A tyrosine on a helix of the target, a protein tyrosine phosphatase, sits beside a strand bearing two histidines. An antibody Fv is modelled across this helix, the strand and a nearby loop.

The target sequence is MKKILVLCTGNSCRSQMAEGYLKHFAGNKAEVFSAGVERHGVNPKAVEVMKEDGIDISHNTSKNVSRFHNISFDYVITVCDNAKERCPVFPSTAKRFHHNFPDPAKAMGTKDEIMQQFRTVRDLIKQYCAAFIALNISPGNETL

The starting design is VH: EVTLKESGPALVKPTQTLTLTCTFSGFSLNTPVLGVGWIRQPPGKALEWLANINGNDKKWYNPSLKNRLTISKDTSKNQVVLTMTNMDPVDTATYYCARTVAFVLDVWGQGTMVTVSS VL: DIQMTQSPSSLSASVGDRVTITCLASEDIYTFLAWYQQKPGKAPKLLIYAAIDLHSGVPSRFSGSGSGTDYTLTISSLQPEDFATYYCQQYSNGGFTFGGGTKVEIK

This is the structural model for those sequences.
Amino acid sequence: MKKILVLCTGNSCRSQMAEGYLKHFAGNKAEVFSAGVERHGVNPKAVEVMKEDGIDISHNTSKNVSRFHNISFDYVITVCDNAKERCPVFPSTAKRFHHNFPDPAKAMGTKDEIMQQFRTVRDLIKQYCAAFIALNISPGNETL
Amino acid sequence: EVTLKESGPALVKPTQTLTLTCTFSGFSLNTPVLGVGWIRQPPGKALEWLANINGNDKKWYNPSLKNRLTISKDTSKNQVVLTMTNMDPVDTATYYCARTVAFVLDVWGQGTMVTVSS
Amino acid sequence: DIQMTQSPSSLSASVGDRVTITCLASEDIYTFLAWYQQKPGKAPKLLIYAAIDLHSGVPSRFSGSGSGTDYTLTISSLQPEDFATYYCQQYSNGGFTFGGGTKVEIK
Repeated sequence: MKKILVLCTGNSCRSQMAEGYLKHFAGNKAEVFSAGVERHGVNPKAVEVMKEDGIDISHNTSKNVSRFHNISFDYVITVCDNAKERCPVFPSTAKRFHHNFPDPAKAMGTKDEIMQQFRTVRDLIKQYCAAFIALNISPGNETL
Repeated sequence: EVTLKESGPALVKPTQTLTLTCTFSGFSLNTPVLGVGWIRQPPGKALEWLANINGNDKKWYNPSLKNRLTISKDTSKNQVVLTMTNMDPVDTATYYCARTVAFVLDVWGQGTMVTVSS
Repeated sequence: DIQMTQSPSSLSASVGDRVTITCLASEDIYTFLAWYQQKPGKAPKLLIYAAIDLHSGVPSRFSGSGSGTDYTLTISSLQPEDFATYYCQQYSNGGFTFGGGTKVEIK
């Protein structure tokens, strides 16, 4: 069974949403973990927007990447925005992937404008995760 | 192994409606992640996207051509059908179908040449 | 509608050269960009998706980079089989648009 690690800085929004979608699309074909170099707790707005799309991440935890030093991963995906922040580095033999996503936790505006930013980032992450699983985990025959 | 193959007329007269069929194997068009897209390429020119359809029957059309295009699927036959109305000599091109995976075109058919002339 | 400007339209290079091809989007496409290789008389093949993610079976001399509106395909050491036309394609919400293509020819 393939093992996937998703990283961002705080493991609160982007990597949590990505973990949710990667688990959903992979089913029993991959084991999915997420972590950060800091622990910021799971953002309640991330939980809310994922629930709107039928994915329950309310029981997820924010984890430091050091927790996983003894796990051999097949894939490591970073989901931070490397133009605007320092992305975590995880020494590993895993195949490495990266996709820049805005940090919705930094959104400014009214409550509704902030929630809309969370939905926009959620949808970008969903699109990325669907492609990743279909192209790397279930190539040629899809059951997503 | 995923394969796709285009079929339809090689010659169409101006103003006629073109109907192209994409027959595929190796996957089922039954989830929103998977789809089939149509792309054309006039001789010596760039690729131009036409339309997509996914397993949930959601459809996307190139906005510049949307009034001329209809895409549909027949899941029982593993087919996707594109129709394009009011054909013109400028529509002469090779027409490809391709599998979309979250909108990435990962497997392409061989293409079929369609010539529009009197 | 998102416009993709691909440059150069053609280039000549020698085996072993480093080749760089650029695509500019008219608006942010959030790294939802794919690169395709097409040889004469053949259908395109996927090289890279999500701006940087190498498709299965593609040689590691191919790499992608970029964010926002600016994206690049690099071939680190050109091989004889790499002489082809290359297309970028955005696939973010709002449409699917190809660049105009870059023909890579042997010098």

All structures and outcomes here are computed predictions, and none comes from an experiment. Numbering is sequential along each chain. Binder residues are marked heavy or light, and unmarked residues are the target's. Each step modifies the reference, the best design so far.

Would changing light aspartate 53 to asparagine and light histidine 55 to leucine weaken binding? Yes, predicted binding is far weaker. Light Asp53 lies against Phe97 and hydrogen-bonds to Tyr128, while light His55 grazes Leu135. The variant has no reliable placement. Losing the carboxylate may weaken that hydrogen bond, but either replacement could be responsible.

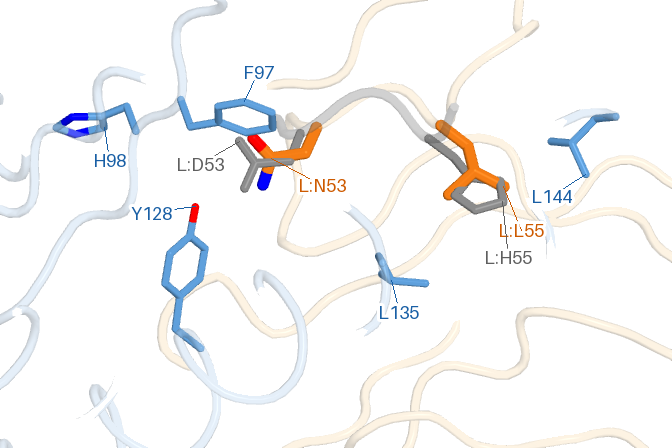
Light aspartate 53 to asparagine and light histidine 55 to leucine, with old side chains gray, new ones orange, and target residues including Phe97, Tyr128 and Leu135 blue. The close-ups each come from a single predicted structure, whose polar contacts are dashed; only those that persist from model to model count as bonds in the text.

After heavy aspartate 106 to tyrosine, light histidine 55 to alanine and light tyrosine 91 to methionine, how well does the Fv bind? Far less well, the prediction says. Heavy Asp106 and light His55 both border Leu135, and the light Tyr91 backbone hydrogen-bonds to Gln127. Reshaping the surroundings of Leu135 may be costly, though no dependable complex emerges to show it.

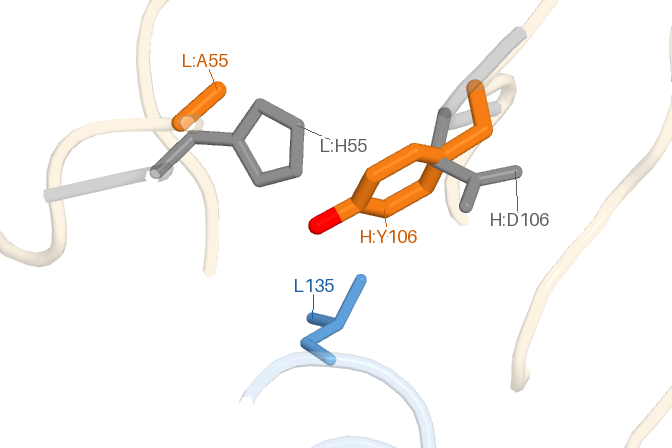
Heavy aspartate 106 to tyrosine and light histidine 55 to alanine, beside Leu135.

How does heavy alanine 102 to histidine look for binding? Very poor: predicted binding deteriorates sharply. This CDR-H3 methyl group rests on Ala130 and Ala131. An imidazole ring is probably too bulky or polar so near the helix, and the Fv finds no clear position.

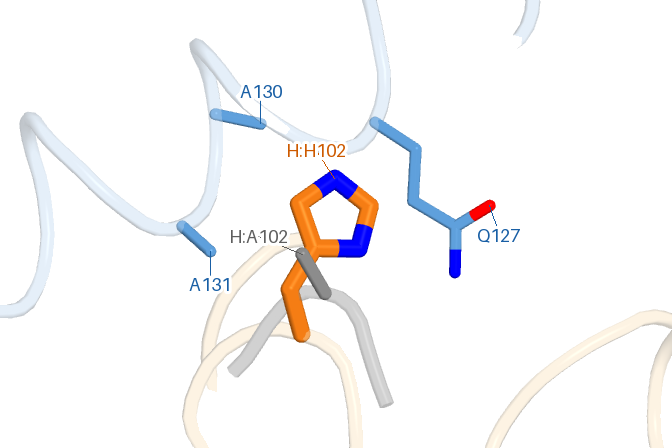
Heavy alanine 102 to histidine, facing Gln127, Ala130 and Ala131.

Do heavy phenylalanine 27 to leucine, heavy valine 101 to glutamate and light leucine 54 to aspartate give better affinity? No, computed affinity is much poorer, and the docking is uncertain. Heavy Phe27 only brushes Gly140, as light Leu54 does Lys95, whereas heavy Val101 nestles against Ala134 and Leu135. Putting charge on that hydrophobic patch is a plausible cause.

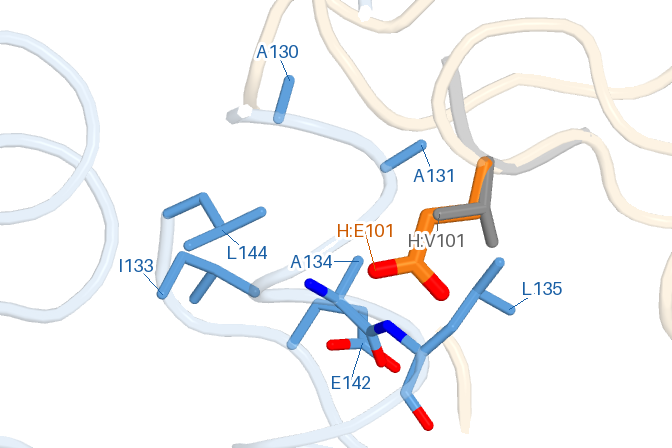
Heavy valine 101 to glutamate, laid onto the earlier design's pose near Ala134 and Leu135.

For binding, is light tyrosine 91 to glutamate an upgrade or a downgrade? A predicted upgrade, and it becomes the reference. This CDR-L3 position hydrogen-bonds to Gln127 through its backbone, which either residue can supply. Heavy Val101 gains contact with Ala131, but the local contacts do not explain the preference for glutamate.

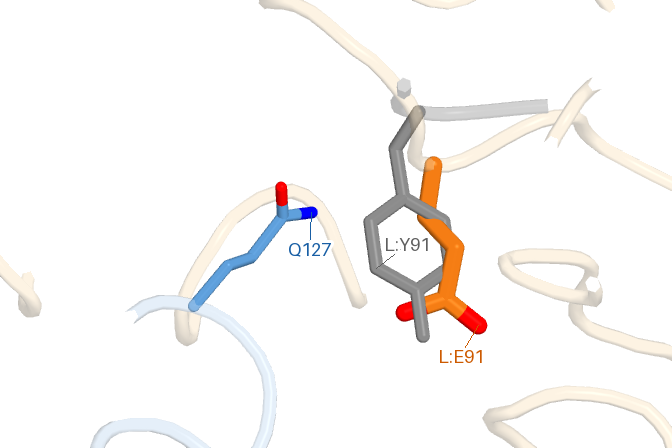
Light tyrosine 91 to glutamate, beside Gln127.

Would a variant with light threonine 31 to histidine, light tyrosine 49 to glutamine and light aspartate 53 to leucine bind less well? Yes, far less well by prediction, with no settled pose. In the reference, light Thr31 hydrogen-bonds to His99, light Tyr49 to Asn136, and light Asp53 to Tyr128 and the His98 backbone. Leucine's side chain cannot make such bonds, though all three replacements may contribute.

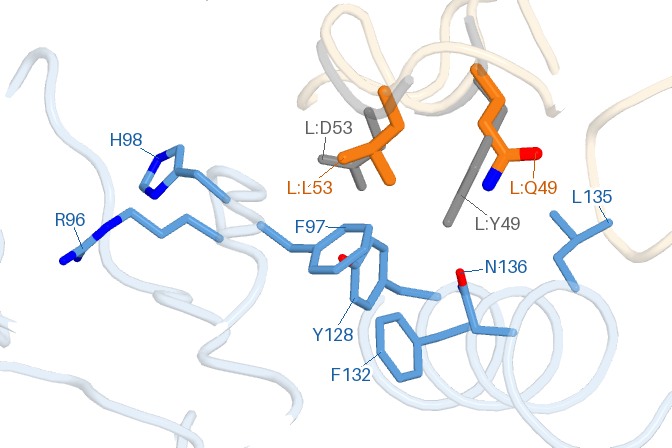
Light aspartate 53 to leucine and light tyrosine 49 to glutamine, near His98, Tyr128 and Asn136.

After light alanine 50 to tyrosine and light aspartate 53 to asparagine, how well does the Fv bind? It is expected to bind much less well. Both CDR-L2 residues meet Tyr128, alanine by packing and aspartate by hydrogen bonding. Crowding by the new ring, a weaker acceptor, or both could explain why no convincing complex forms.

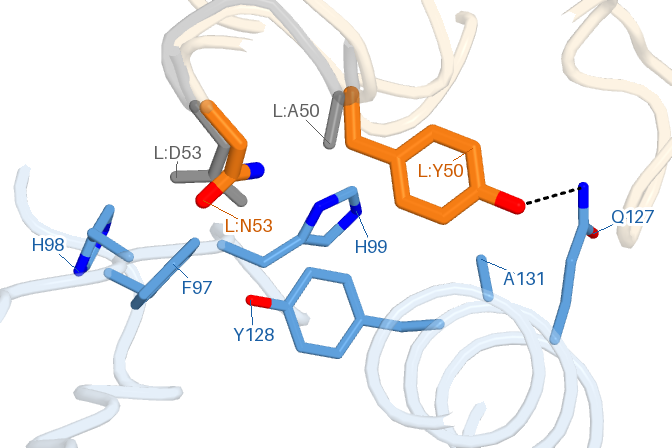
Light alanine 50 to tyrosine and light aspartate 53 to asparagine, around Phe97, His98 and Tyr128.

How does heavy threonine 31 to tyrosine with light aspartate 53 to leucine look? Poor: modelled binding falls steeply, and the new contacts cannot be trusted. Heavy Thr31 lies against Leu144, while light Asp53 bridges strand and helix. Suspicion again falls on losing the aspartate, although it is not replaced alone.

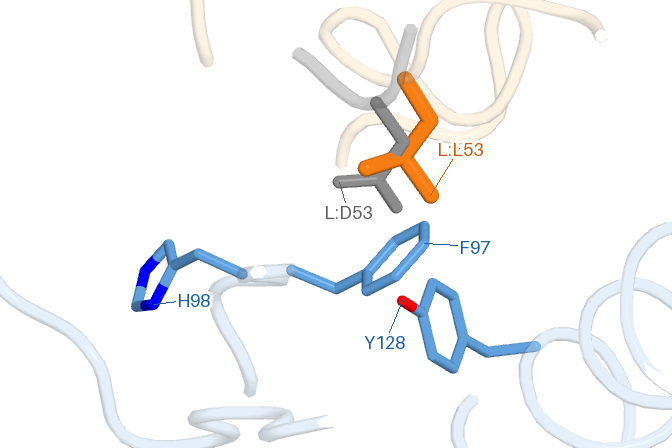
Light aspartate 53 to leucine, among Phe97, His98 and Tyr128.

Do heavy serine 28 to lysine and light phenylalanine 32 to tyrosine improve affinity? No, predicted affinity is far poorer. The heavy Ser28 backbone hydrogen-bonds to Asn141, and light Phe32 fits among His99, Leu124, Gln127 and Tyr128. A hydroxyl may disturb that fit, but the variant's geometry is unresolved and this step cannot separate the replacements.

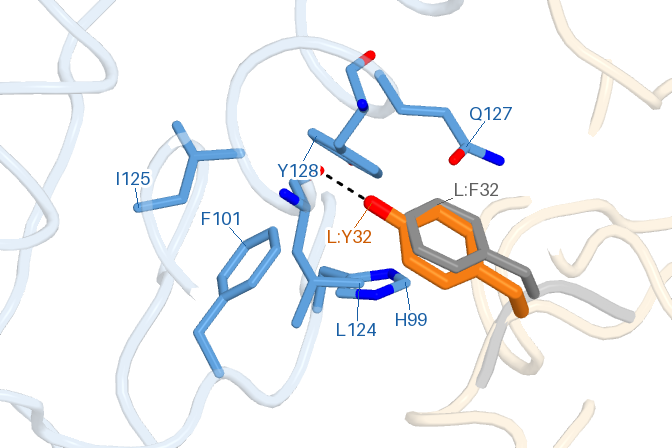
Light phenylalanine 32 to tyrosine, among His99, Leu124, Gln127 and Tyr128.

Is heavy threonine 31 to phenylalanine an upgrade or a downgrade? Neither: predicted binding moves sideways, and the reference stands. The larger CDR-H1 side chain keeps contact with Leu144 and reaches Thr143, while heavy Arg99 loses its hydrogen bond to the Pro139 backbone. Gain and loss may cancel.

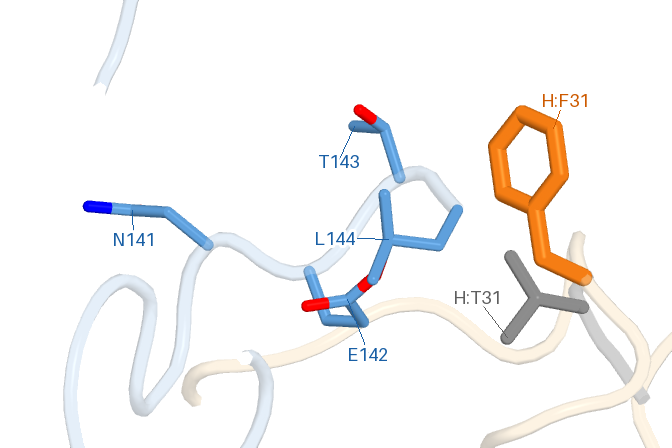
Heavy threonine 31 to phenylalanine, beside Thr143 and Leu144.

Would heavy serine 28 to glutamine, heavy threonine 31 to serine and heavy arginine 99 to valine weaken binding? Yes, computed binding is far weaker, with no credible arrangement. The original residues hold the target's loop at Asn141, Leu144 and Pro139, respectively. Serine offers less packing surface and valine cannot supply arginine's hydrogen bond, so several losses may add up.

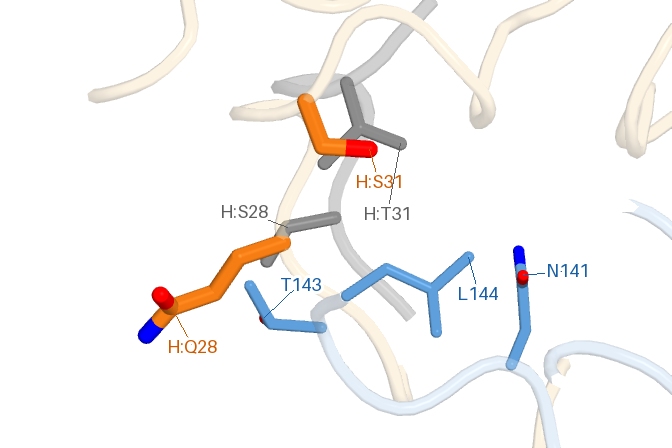
Heavy threonine 31 to serine and heavy serine 28 to glutamine, near Asn141 and Leu144.

After heavy serine 28 to valine, how well does the Fv bind? About as well as before, by prediction, so serine stays. The backbone hydrogen bond to Asn141 disappears and valine makes no lasting contact, which suggests that this bond contributes little.

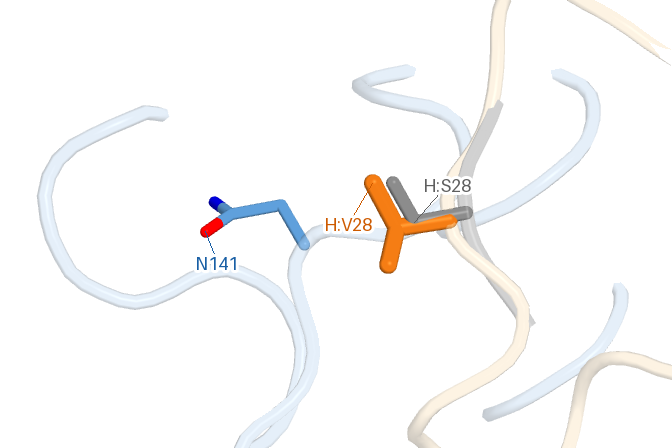
Heavy serine 28 to valine, near Asn141.

How does heavy leucine 34 to histidine look? Poor: predicted binding deteriorates. Leucine rests against Asn141, whereas histidine merely skims Ala134, and heavy Val101 loses contact with Ala131. The more polar ring may fit less snugly and unsettle CDR-H3.

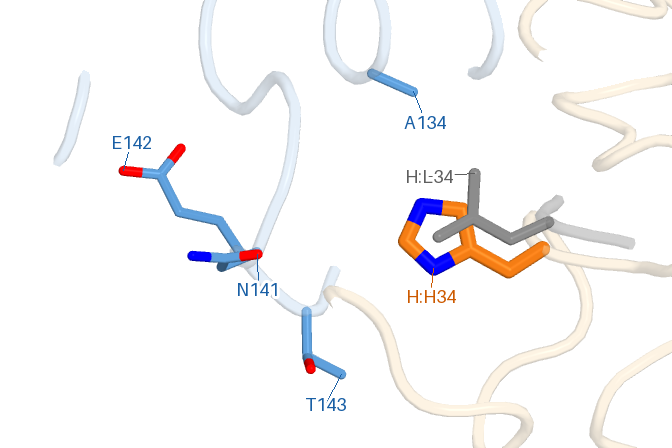
Heavy leucine 34 to histidine, near Ala134 and Asn141.

Do light tyrosine 49 to asparagine, light alanine 50 to threonine and light aspartate 53 to leucine give better affinity? No, expected affinity is much poorer, and the Fv cannot be placed reliably. Light Tyr49, a framework residue, covers Leu135 and hydrogen-bonds to Asn136, while the other two engage Tyr128. Shortening one side chain, branching another and removing a carboxylate probably disrupts this whole surface.

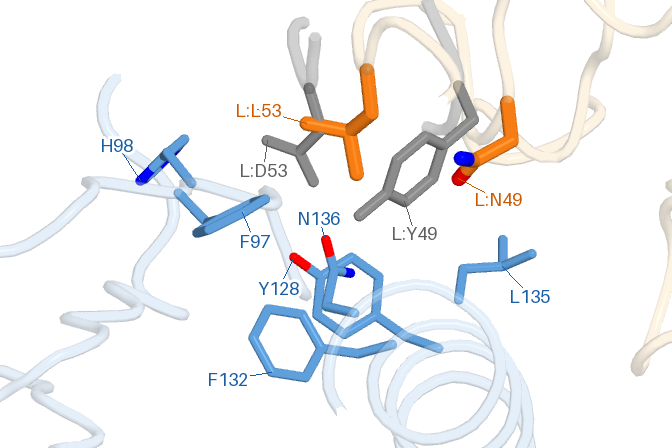
Light tyrosine 49 to asparagine and light aspartate 53 to leucine, near Tyr128, Leu135 and Asn136.

Is light phenylalanine 32 to tyrosine, on its own, an upgrade or a downgrade? A predicted downgrade. The CDR-L1 ring still meets His99, Leu124 and Gln127 and adds a hydrogen bond to the Leu124 backbone, while heavy Phe103 reaches Ala131. However, the ring loses Tyr128, and light Glu91 loses its bond to Gln127. Accommodating the hydroxyl apparently costs more than it returns.

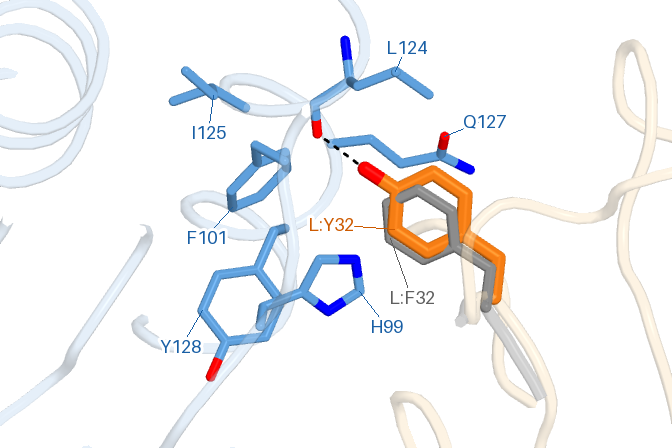
Light phenylalanine 32 to tyrosine, with His99, Leu124, Gln127 and Tyr128.

Would a variant with heavy alanine 102 to valine and light serine 92 to arginine bind less well? No, it is predicted to bind far better, and it becomes the reference. Before this step, heavy Ala102 only grazes Gln127 and Ala131; valine presses against both and Ala130. Light Ser92 brushes Gln127, whereas the longer arginine lies against Leu124. Valine plausibly fills a space unsuited to histidine, but the credit belongs to the pair.

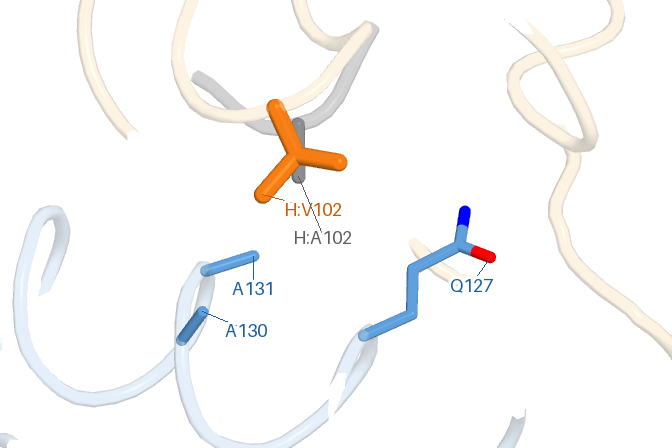
Heavy alanine 102 to valine, facing Gln127, Ala130 and Ala131.

After light threonine 31 to glycine, light isoleucine 52 to serine and light histidine 55 to methionine, how well does the Fv bind? Better, by prediction, and all three are kept. Glycine gives up threonine's hydrogen bond to His99 and scarcely touches it, but the light Ala50 backbone gains a bond there. Serine trades packing on His98 for a bond to its backbone, and methionine turns a glancing contact with Leu135 into packing. Smaller side chains may let the strand approach, though the individual contributions are unknown.

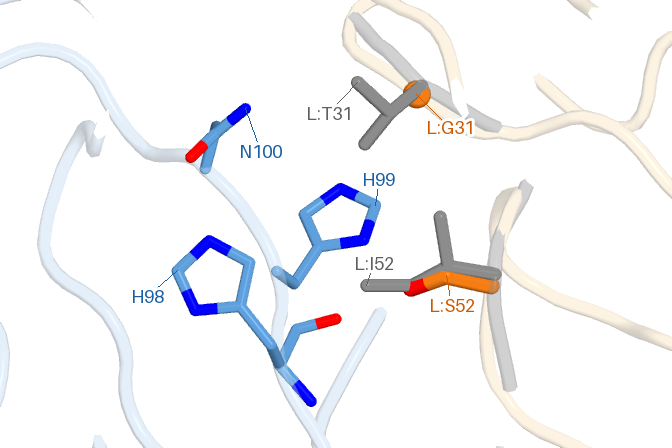
Light threonine 31 to glycine and light isoleucine 52 to serine, along His98, His99 and Asn100.

The best design of the series carries heavy Val102 with light Gly31, Ser52, Met55, Glu91 and Arg92. It is predicted to bind far better than the start, with a confidently modelled interface.

Its sequence is VH: EVTLKESGPALVKPTQTLTLTCTFSGFSLNTPVLGVGWIRQPPGKALEWLANINGNDKKWYNPSLKNRLTISKDTSKNQVVLTMTNMDPVDTATYYCARTVVFVLDVWGQGTMVTVSS VL: DIQMTQSPSSLSASVGDRVTITCLASEDIYGFLAWYQQKPGKAPKLLIYAASDLMSGVPSRFSGSGSGTDYTLTISSLQPEDFATYYCQQERNGGFTFGGGTKVEIK

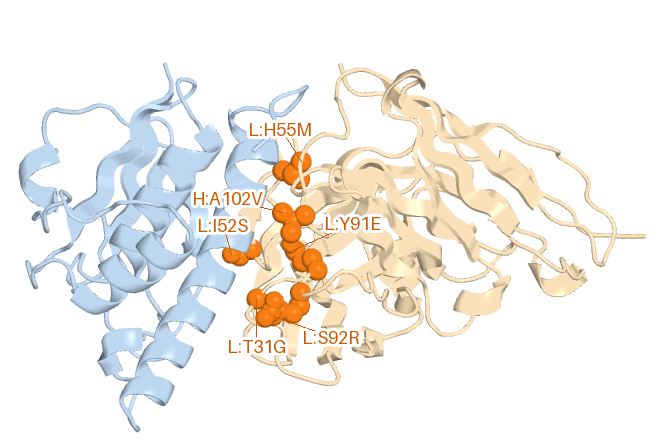
The whole final complex, with the target pale blue, the binder pale orange and side chains that differ from the start as orange spheres.

Around Tyr128, the predictions favor a plain aromatic ring at light 32 and, judging from combined replacements, a small residue at light 50 and aspartate at light 53. Along the helix, they favor compact hydrophobic valines at heavy 101 and 102, glutamate at light 91, and light Tyr49 and Met55 against Leu135. Light Arg92 is supported only alongside heavy Val102, and the small light Gly31 and Ser52 beside the strand only together with light Met55. Near the target's loop, leucine is preferred to histidine at heavy 34, while heavy 28 and 31 show some tolerance.

The predictions disfavor histidine at heavy 102, a ring hydroxyl at light 32, and combinations that remove light Asp53 or put a charge at heavy 101.